Student: The target is the bacterial regulatory protein ArsR: MRQTVRSLNANIQRHMKASNPIELSLFKAEFFKALAHPMRIRIVDELRAGEIGVNDLSSRLEVEQSTLSQQLAILRARHIVNARKEGLSVLYSIRDPEIFRLLDVAKKIFNKHLVGVQDMLANL

The starting minibinder is: SEELRAELERQADELWERVEEYEEEVAEAGGNLELEAYISFAEFFINIAREAPLEDKEDYVELAEVFLDIVKGL

Predicted starting complex, target first:
């Protein structure tokens, strides 16, 4: 009862001042879709150590720069990475390091289920 | 494990108070699609955490906190 009344009031305030509900749902979906790609996970993992230029990142991932730039644009559009110009180079970094906690917790959840299957198979 | 369950439920309640606080702050600032999305993710994971088995509850509490910490950093 008490939480229902408070939740209703909060929802009214959000609807009065919030973005279009369809736009919000699309934003939420596109955020997780940006992370749901093997190349983009590899990019994020390389950025754990700090800023990296596109040339170095291309070399580490063994990916052509045009393909890498497309993937970085997707991550940038969803506010996962930032780009900073330094002379003629572009350096990429993670916008908020909390994204690493997100990925680490997701990995723990996944590994709980995968490790259970692997342990069962290994002990057969 | 009754103690762990009670602690995790207290943490979920504290995170919910942050959700309400940040929702009010974002609304007063005229709305922000990105921040509203992150707050919504936190709400989602708090609700999951409250119903989750104890063995999973901590991970969902942490996911909710991650999104609220992102909001705080912005």
């Amino acid at each position: 009862m008490r939480q229902t009344v408070r939740s209703l009031n909060a929802n009214i305030q959000r609807h009065m001042k919030a973005s279009n509900p369809i736009e919000l749902s699309l934003f939420k979906a596109e955020f997780f879709k940006a992370l749901a790609h093997p190349m983009r996970i590899r990019i994020v993992d390389e950025l754990r150590a700090g800023e990296i230029g596109v040339n170095d990142l291309s070399s580490r991932l063994e990916v052509e720069q045009s393909t890498l730039s497309q993937q970085l644009a997707i991550l940038r559009a969803r506010h996962i990475v930032n780009a900073r110009k330094e002379g003629l180079s572009v350096l990429y970094s993670i916008r908020d390091p909390e994204i690493f906690r997100l990925l680490d917790v997701a990995k723990k959840i996944f590994n709980k289920h995968l490790v259970g299957v692997q342990d069962m198979l290994a002990n057969l | 494990s009754e103690e762990l369950r009670a602690e995790l439920e207290r943490q979920a309640d504290e995170l919910w108070e942050r959700v309400e606080e940040y929702e009010e702050e974002v609304a007063e600032a005229g709305g922000n699609l990105e921040l509203e999305a992150y707050i919504s993710f936190a709400e989602f994971f708090i609700n999951i955490a409250r119903e989750a088995p104890l063995e999973d509850k901590e991970d969902y509490v942490e996911l909710a906190e991650v999104f609220l910490d992102i909001v705080k950093g912005l």

All structures and binding changes here are computed predictions, not measurements.

Would L74N in the binder hurt how it sticks to the target?

Tutor: No, it should help, actually. L74, at the binder's tip, rests against target R95, while asparagine only grazes target R95 and D96. A polar residue may suit that charged edge better. The mutation is kept, although binder E62 loses a salt bridge to target K108.

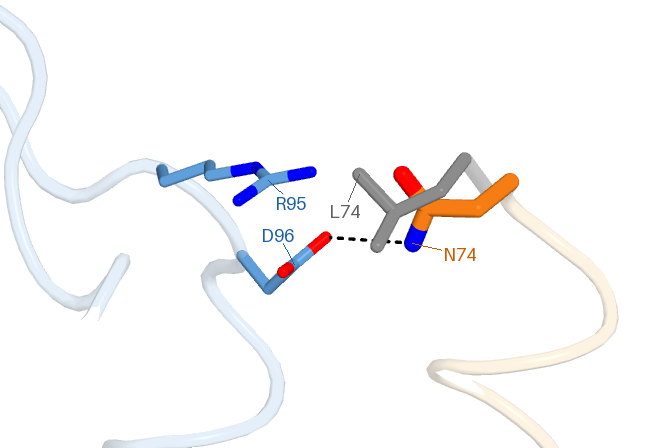
L74N beside target R95 and D96, with the old side chain gray, the new one orange and target residues blue. Throughout, dashed lines are the polar contacts of just the one model drawn; the text goes by what most predictions agree on, which may be fewer bonds.

Student: Does adding A27D enhance binding?

Tutor: No, it is predicted to reduce binding, so it is dropped. A27, in the binder's first helix, just brushes target R14 and H15. With aspartate the binder has no reliable placement, which those faint contacts don't explain.

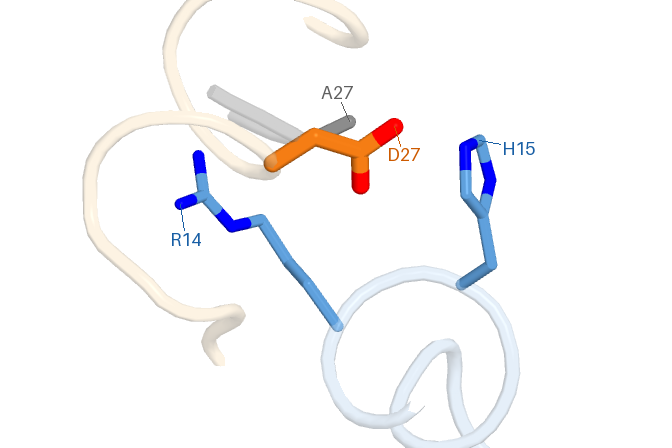
A27D with target R14 and H15.

Student: What verdict would you give F67W?

Tutor: Very unfavourable; predicted binding falls far below the running best. F67, in the binder's third helix, nestles against target F31, F32 and L102. With tryptophan the pose becomes uncertain, perhaps because this hydrophobic patch has no room for the larger ring system.

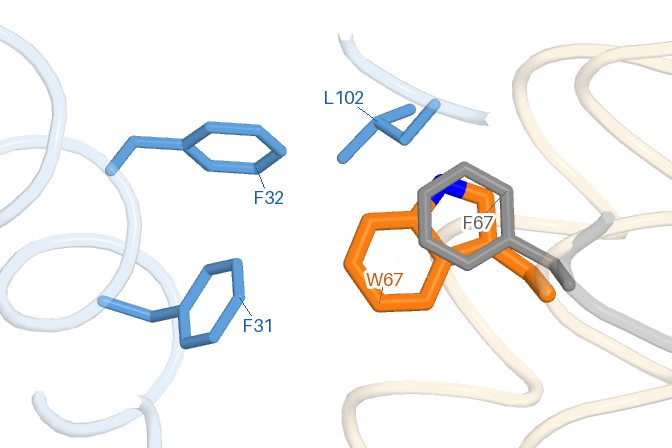
F67W with target F31, F32 and L102.

Student: After E62D, does the binder attach better than before?

Tutor: No, it likely attaches less well. Binder E62 forms a salt bridge with target R101 and lies against V105. Aspartate keeps the charge but is one carbon shorter, so reach may matter, though the new complex is too uncertain to confirm that.

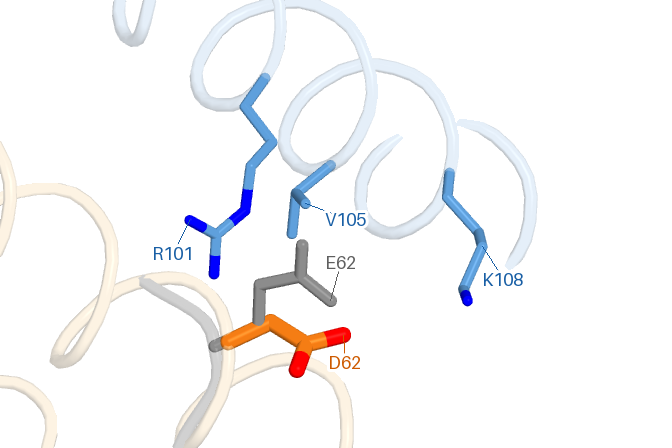
E62D with target R101, V105 and K108.

Student: Will the target be bound less tightly after A37F+F41R?

Tutor: Yes, far less tightly in the prediction. In the binder's second helix, A37 meets target F27 and K28, while F41 meets target K28, F31 and F32. The variant finds no convincing fit. Crowding at 37 or a charge among the aromatic rings could be responsible, but this step cannot separate them.

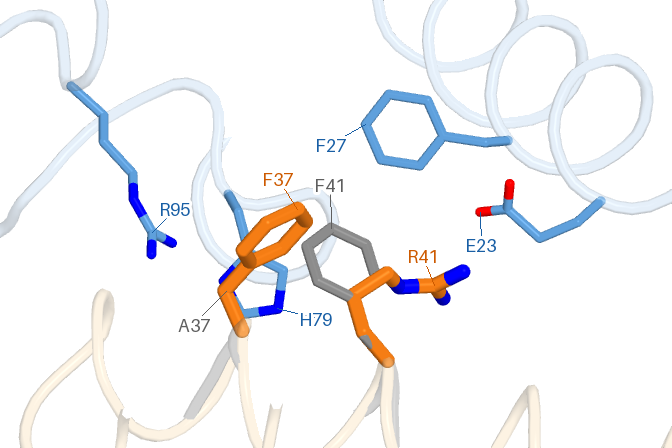
A37F+F41R, with the old binder laid onto the new pose, and target E23, F27, H79 and R95.

Student: Is A37V alone deleterious to binding?

Tutor: Yes, it is predicted to be severely deleterious. Alanine offers just a methyl group to target F27 and K28, and with valine the docking is no longer dependable. The space probably admits only a small side chain, and valine is also a poorer helix former.

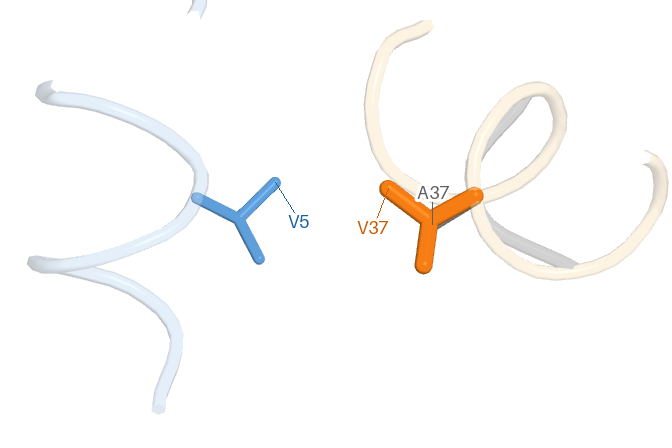
A37V, with the old binder overlaid on the new pose, and target V5.

Student: Would I70Y hurt how the binder sticks?

Tutor: Yes, it's predicted to hurt a great deal. Binder I70 leans on target D96 and E98, and tyrosine leaves the arrangement unresolved. A broad, rigid ring may be hard to accommodate there.

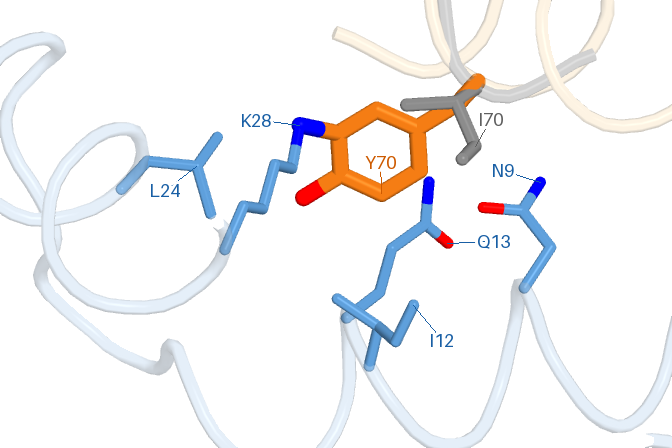
I70Y, with the old binder laid onto the new pose, and target N9, I12, Q13, L24 and K28.

Student: Does the F44D variant enhance binding?

Tutor: Yes, it greatly enhances predicted binding. Binder F44 has no lasting contact with the target, whereas aspartate forms a salt bridge with target K28. The bridge from binder E62 to target K108 also returns. The gain plausibly comes from trading an idle hydrophobic ring for a complementary charge. The running best is now L74N+F44D.

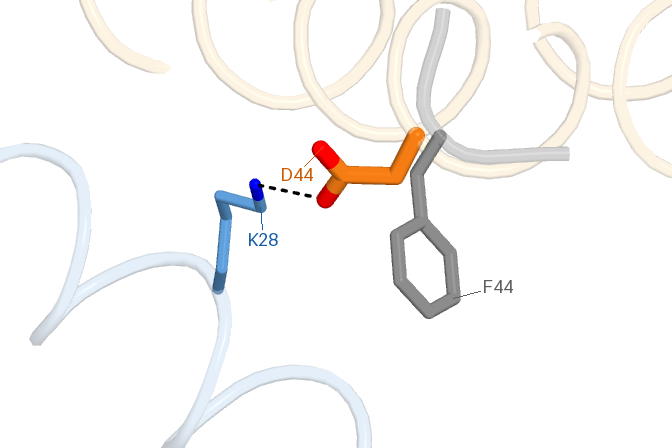
F44D with target K28.

Student: What is your verdict on A27R+L33D?

Tutor: Strongly unfavourable; modelled binding drops, and no trustworthy pose emerges. In the running best, A27 only skims target R14 and K17, but L33 presses against target E23, L24 and F27. Losing that packing could be costly, although this pair alone cannot assign the blame.

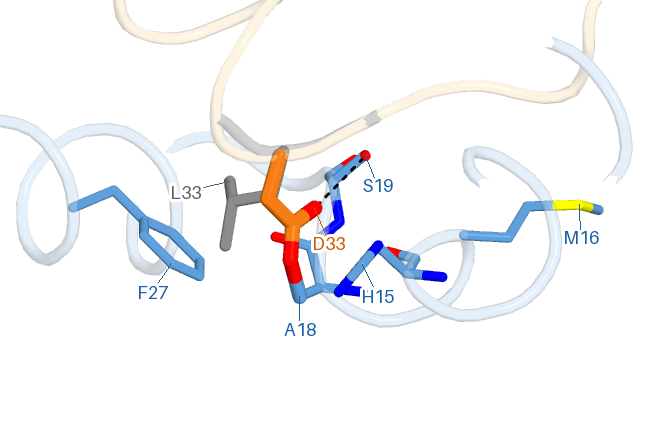
L33D, with the old binder overlaid on the new pose, and target H15, M16, A18, S19 and F27.

Student: Does the binder attach better after L63A?

Tutor: No, it is expected to attach less well. Binder L63 fits against target L102 and V105, while alanine scarcely reaches L102 and loses V105. Shortening the side chain probably leaves a gap between the helices.

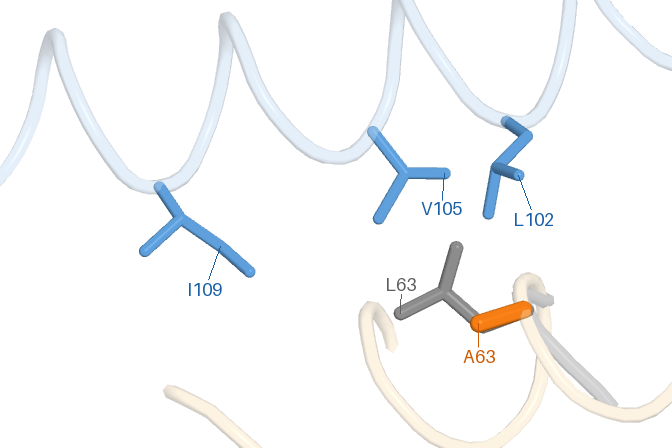
L63A with target L102, V105 and I109.

Student: Will the target be held less tightly after Y38A+V66F?

Tutor: Yes, the predicted hold is much weaker. Binder Y38 contacts target F31, and binder V66 sits among target E98, R101 and L102. Removing one ring and adding another leaves the binder's position in doubt. Lost packing, new crowding or both could account for it.

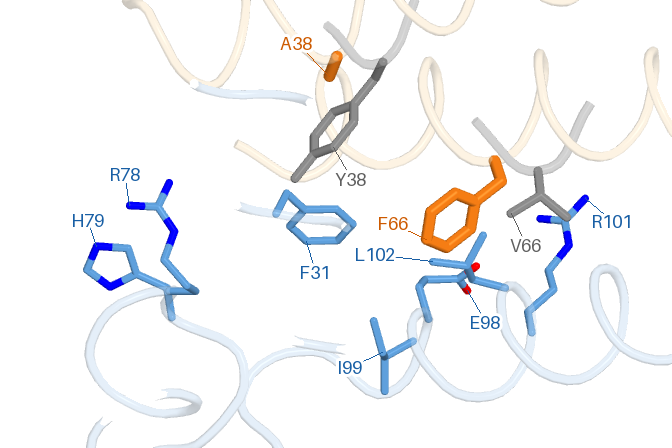
Y38A+V66F with target F31, R78, H79, E98, R101 and L102.

Student: Is D69L deleterious?

Tutor: Yes, highly so in the prediction. Binder D69 forms a salt bridge with target R101 while lying against the like-charged target E98. Leucine keeps the E98 contact but loses the bridge, and binder E62 now also rests on R101. This charged spot may need a polar side chain, whether or not it carries a charge.

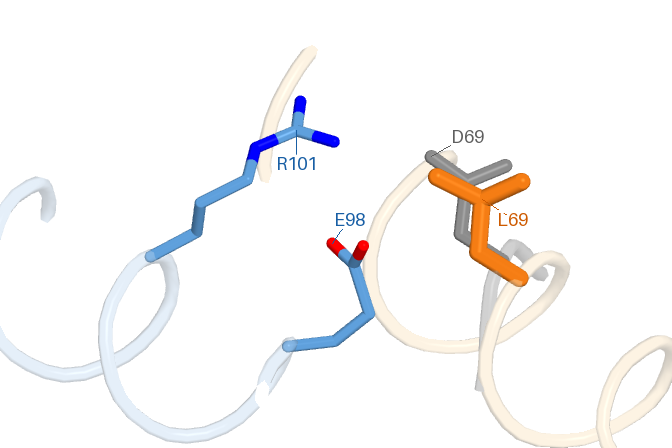
D69L with target E98 and R101.

Student: Would V66I hurt the binder's grip?

Tutor: No, likely no real effect. Isoleucine touches the same target residues as valine: E98, R101 and L102. One extra carbon seems tolerated without adding anything, so the running best keeps valine.

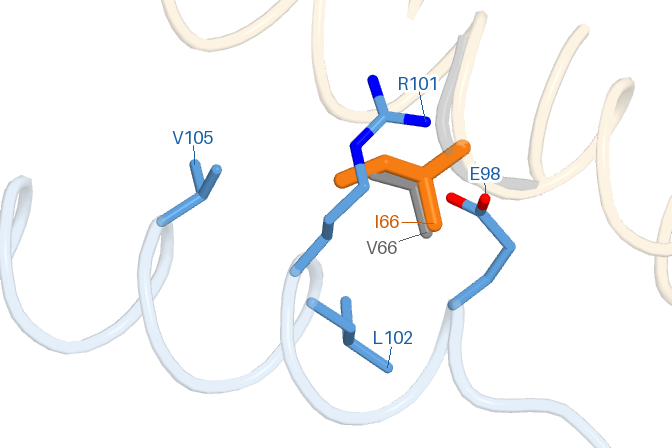
V66I with target E98, R101, L102 and V105.

Student: Does the L33E variant enhance binding?

Tutor: No, it sharply reduces computed binding. Leucine's packing against target E23, L24 and F27 gives way to an ill-defined complex. A carboxylate is presumably a poor partner for the two hydrophobic residues and may also repel E23.

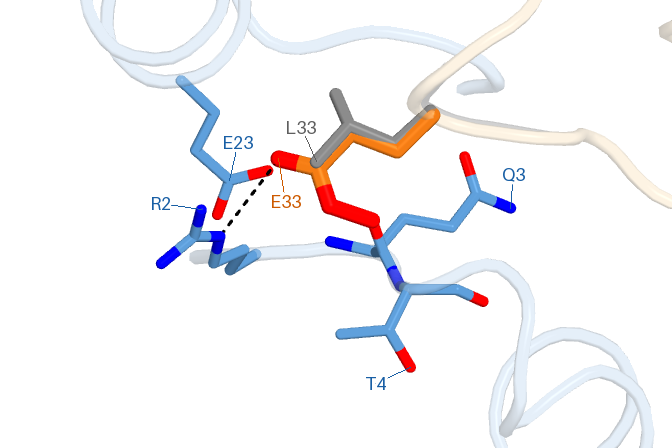
L33E, with the old binder laid onto the new pose, and target R2, Q3, T4 and E23.

Student: How would you judge D59N?

Tutor: Unfavourable; predicted binding goes down. Binder D59 forms salt bridges with target K108 and K112 and touches V105 and I109. Asparagine retains only the I109 contact. Since the two side chains are similar in size, the negative charge is probably what matters.

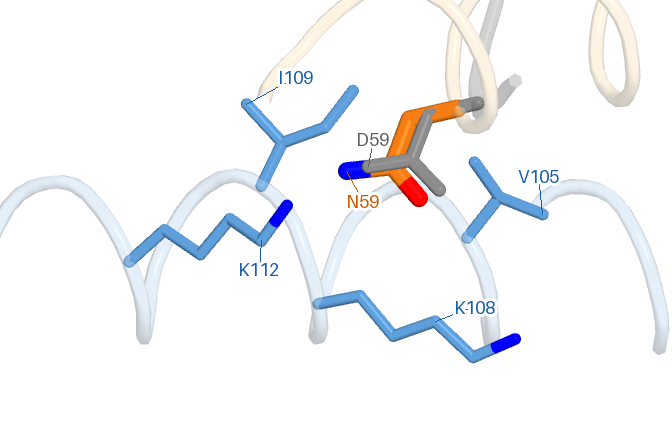
D59N with target V105, K108, I109 and K112.

Student: After E34G, does the binder attach better?

Tutor: No, it should attach far less well. Binder E34 lies along target F27 and H79 and pairs with the charge of R95. Glycine keeps only a glancing touch on F27 and may also loosen the helix. A new hydrogen bond from binder N74 to target D96 apparently cannot compensate.

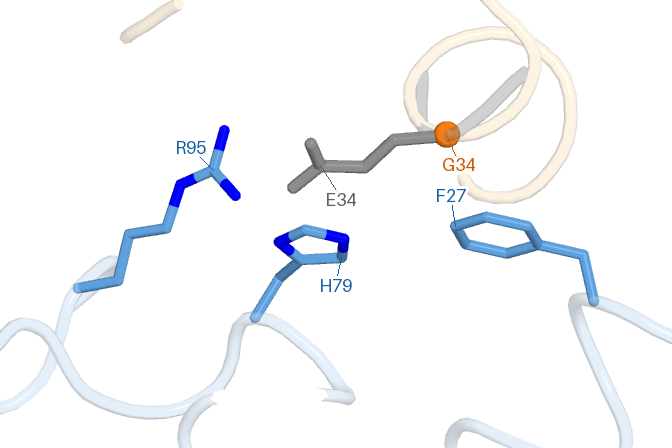
E34G with target F27, H79 and R95.

Student: Will the target be bound less tightly after Y38L?

Tutor: Yes, much less tightly, according to the prediction. The tyrosine rests against target F31, and with leucine no clear binding mode appears. Hydrophobicity alone seems insufficient, so the ring's shape or reach may be needed.

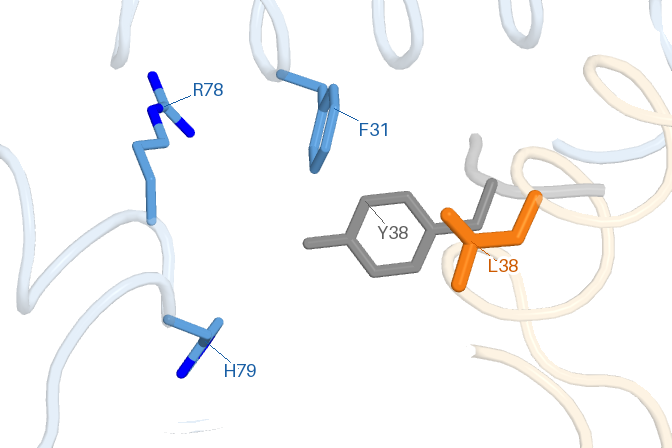
Y38L with target F31, R78 and H79.

Student: Is L33D deleterious by itself?

Tutor: Yes, the predicted loss is large. With leucine gone from target E23, L24 and F27, the binder again cannot be placed with confidence. L33D therefore does heavy damage without A27R and, together with L33E, suggests that this patch rejects acidic side chains.

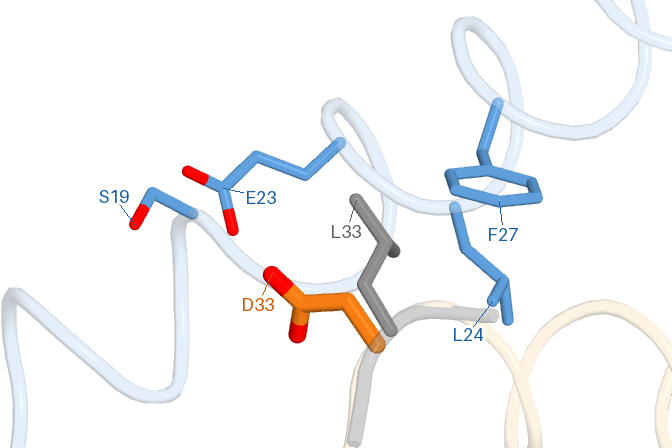
L33D with target S19, E23, L24 and F27.

Student: Would D69N+I70M hurt how the binder sticks?

Tutor: No, it should actually help, and both mutations join the running best. Binder N69 gives up the salt bridge to target R101 but stays against target E98, now without a like charge and, unlike leucine, still polar. Binder M70 keeps the E98 contact and exchanges target D96 for the hydrophobic I99, perhaps bending where tyrosine cannot. Neither mutation appears alone, so the credit belongs to the pair.

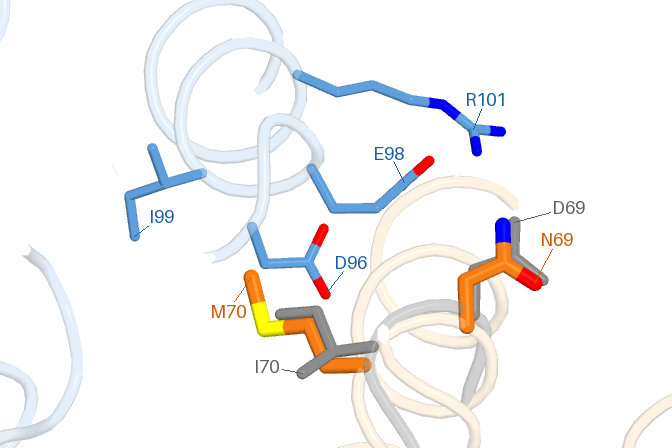
D69N+I70M with target D96, E98, I99 and R101.

Student: Which design ranks best overall?

Tutor: The one carrying F44D+D69N+I70M+L74N. It is predicted to bind far better than the start, with a confidently modelled interface in which binder N74 hydrogen-bonds to target D96 and touches P97.

Its sequence is: SEELRAELERQADELWERVEEYEEEVAEAGGNLELEAYISFAEDFINIAREAPLEDKEDYVELAEVFLNMVKGN

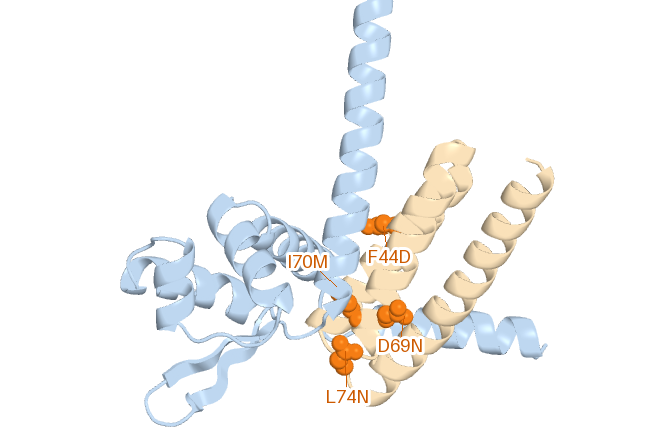
The whole final complex, with the target pale blue, the binder pale orange and the side chains that differ from the start as orange spheres.

Student: What does this target want from a binder?

Tutor: The predictions favour a closely fitted hydrophobic centre. On the binder's second helix, that means leucine at 33 and a small alanine at 37 against target F27, with aromatic rings at 38 and 41 against target F31, although 41 is never varied alone. On the third helix, it means leucine at 63, valine or isoleucine at 66 and phenylalanine at 67, all around target L102.

Around that centre, they favour acidic binder residues facing the target's positive charges: E34 for R95, D44 for K28, D59 for K108 and K112, and the full length of E62 for R101. Near the target's acidic D96 and E98, they favour neutral side chains, with asparagine at binder position 74 and the pairing of asparagine at 69 with methionine at 70.

They argue against acids at binder positions 27 and 33, extra bulk at 37, tryptophan at 67, tyrosine at 70 and leucine at 38 or 69. They also disfavour shortening the side chains at 34, 62 and 63, or removing the charge at 59.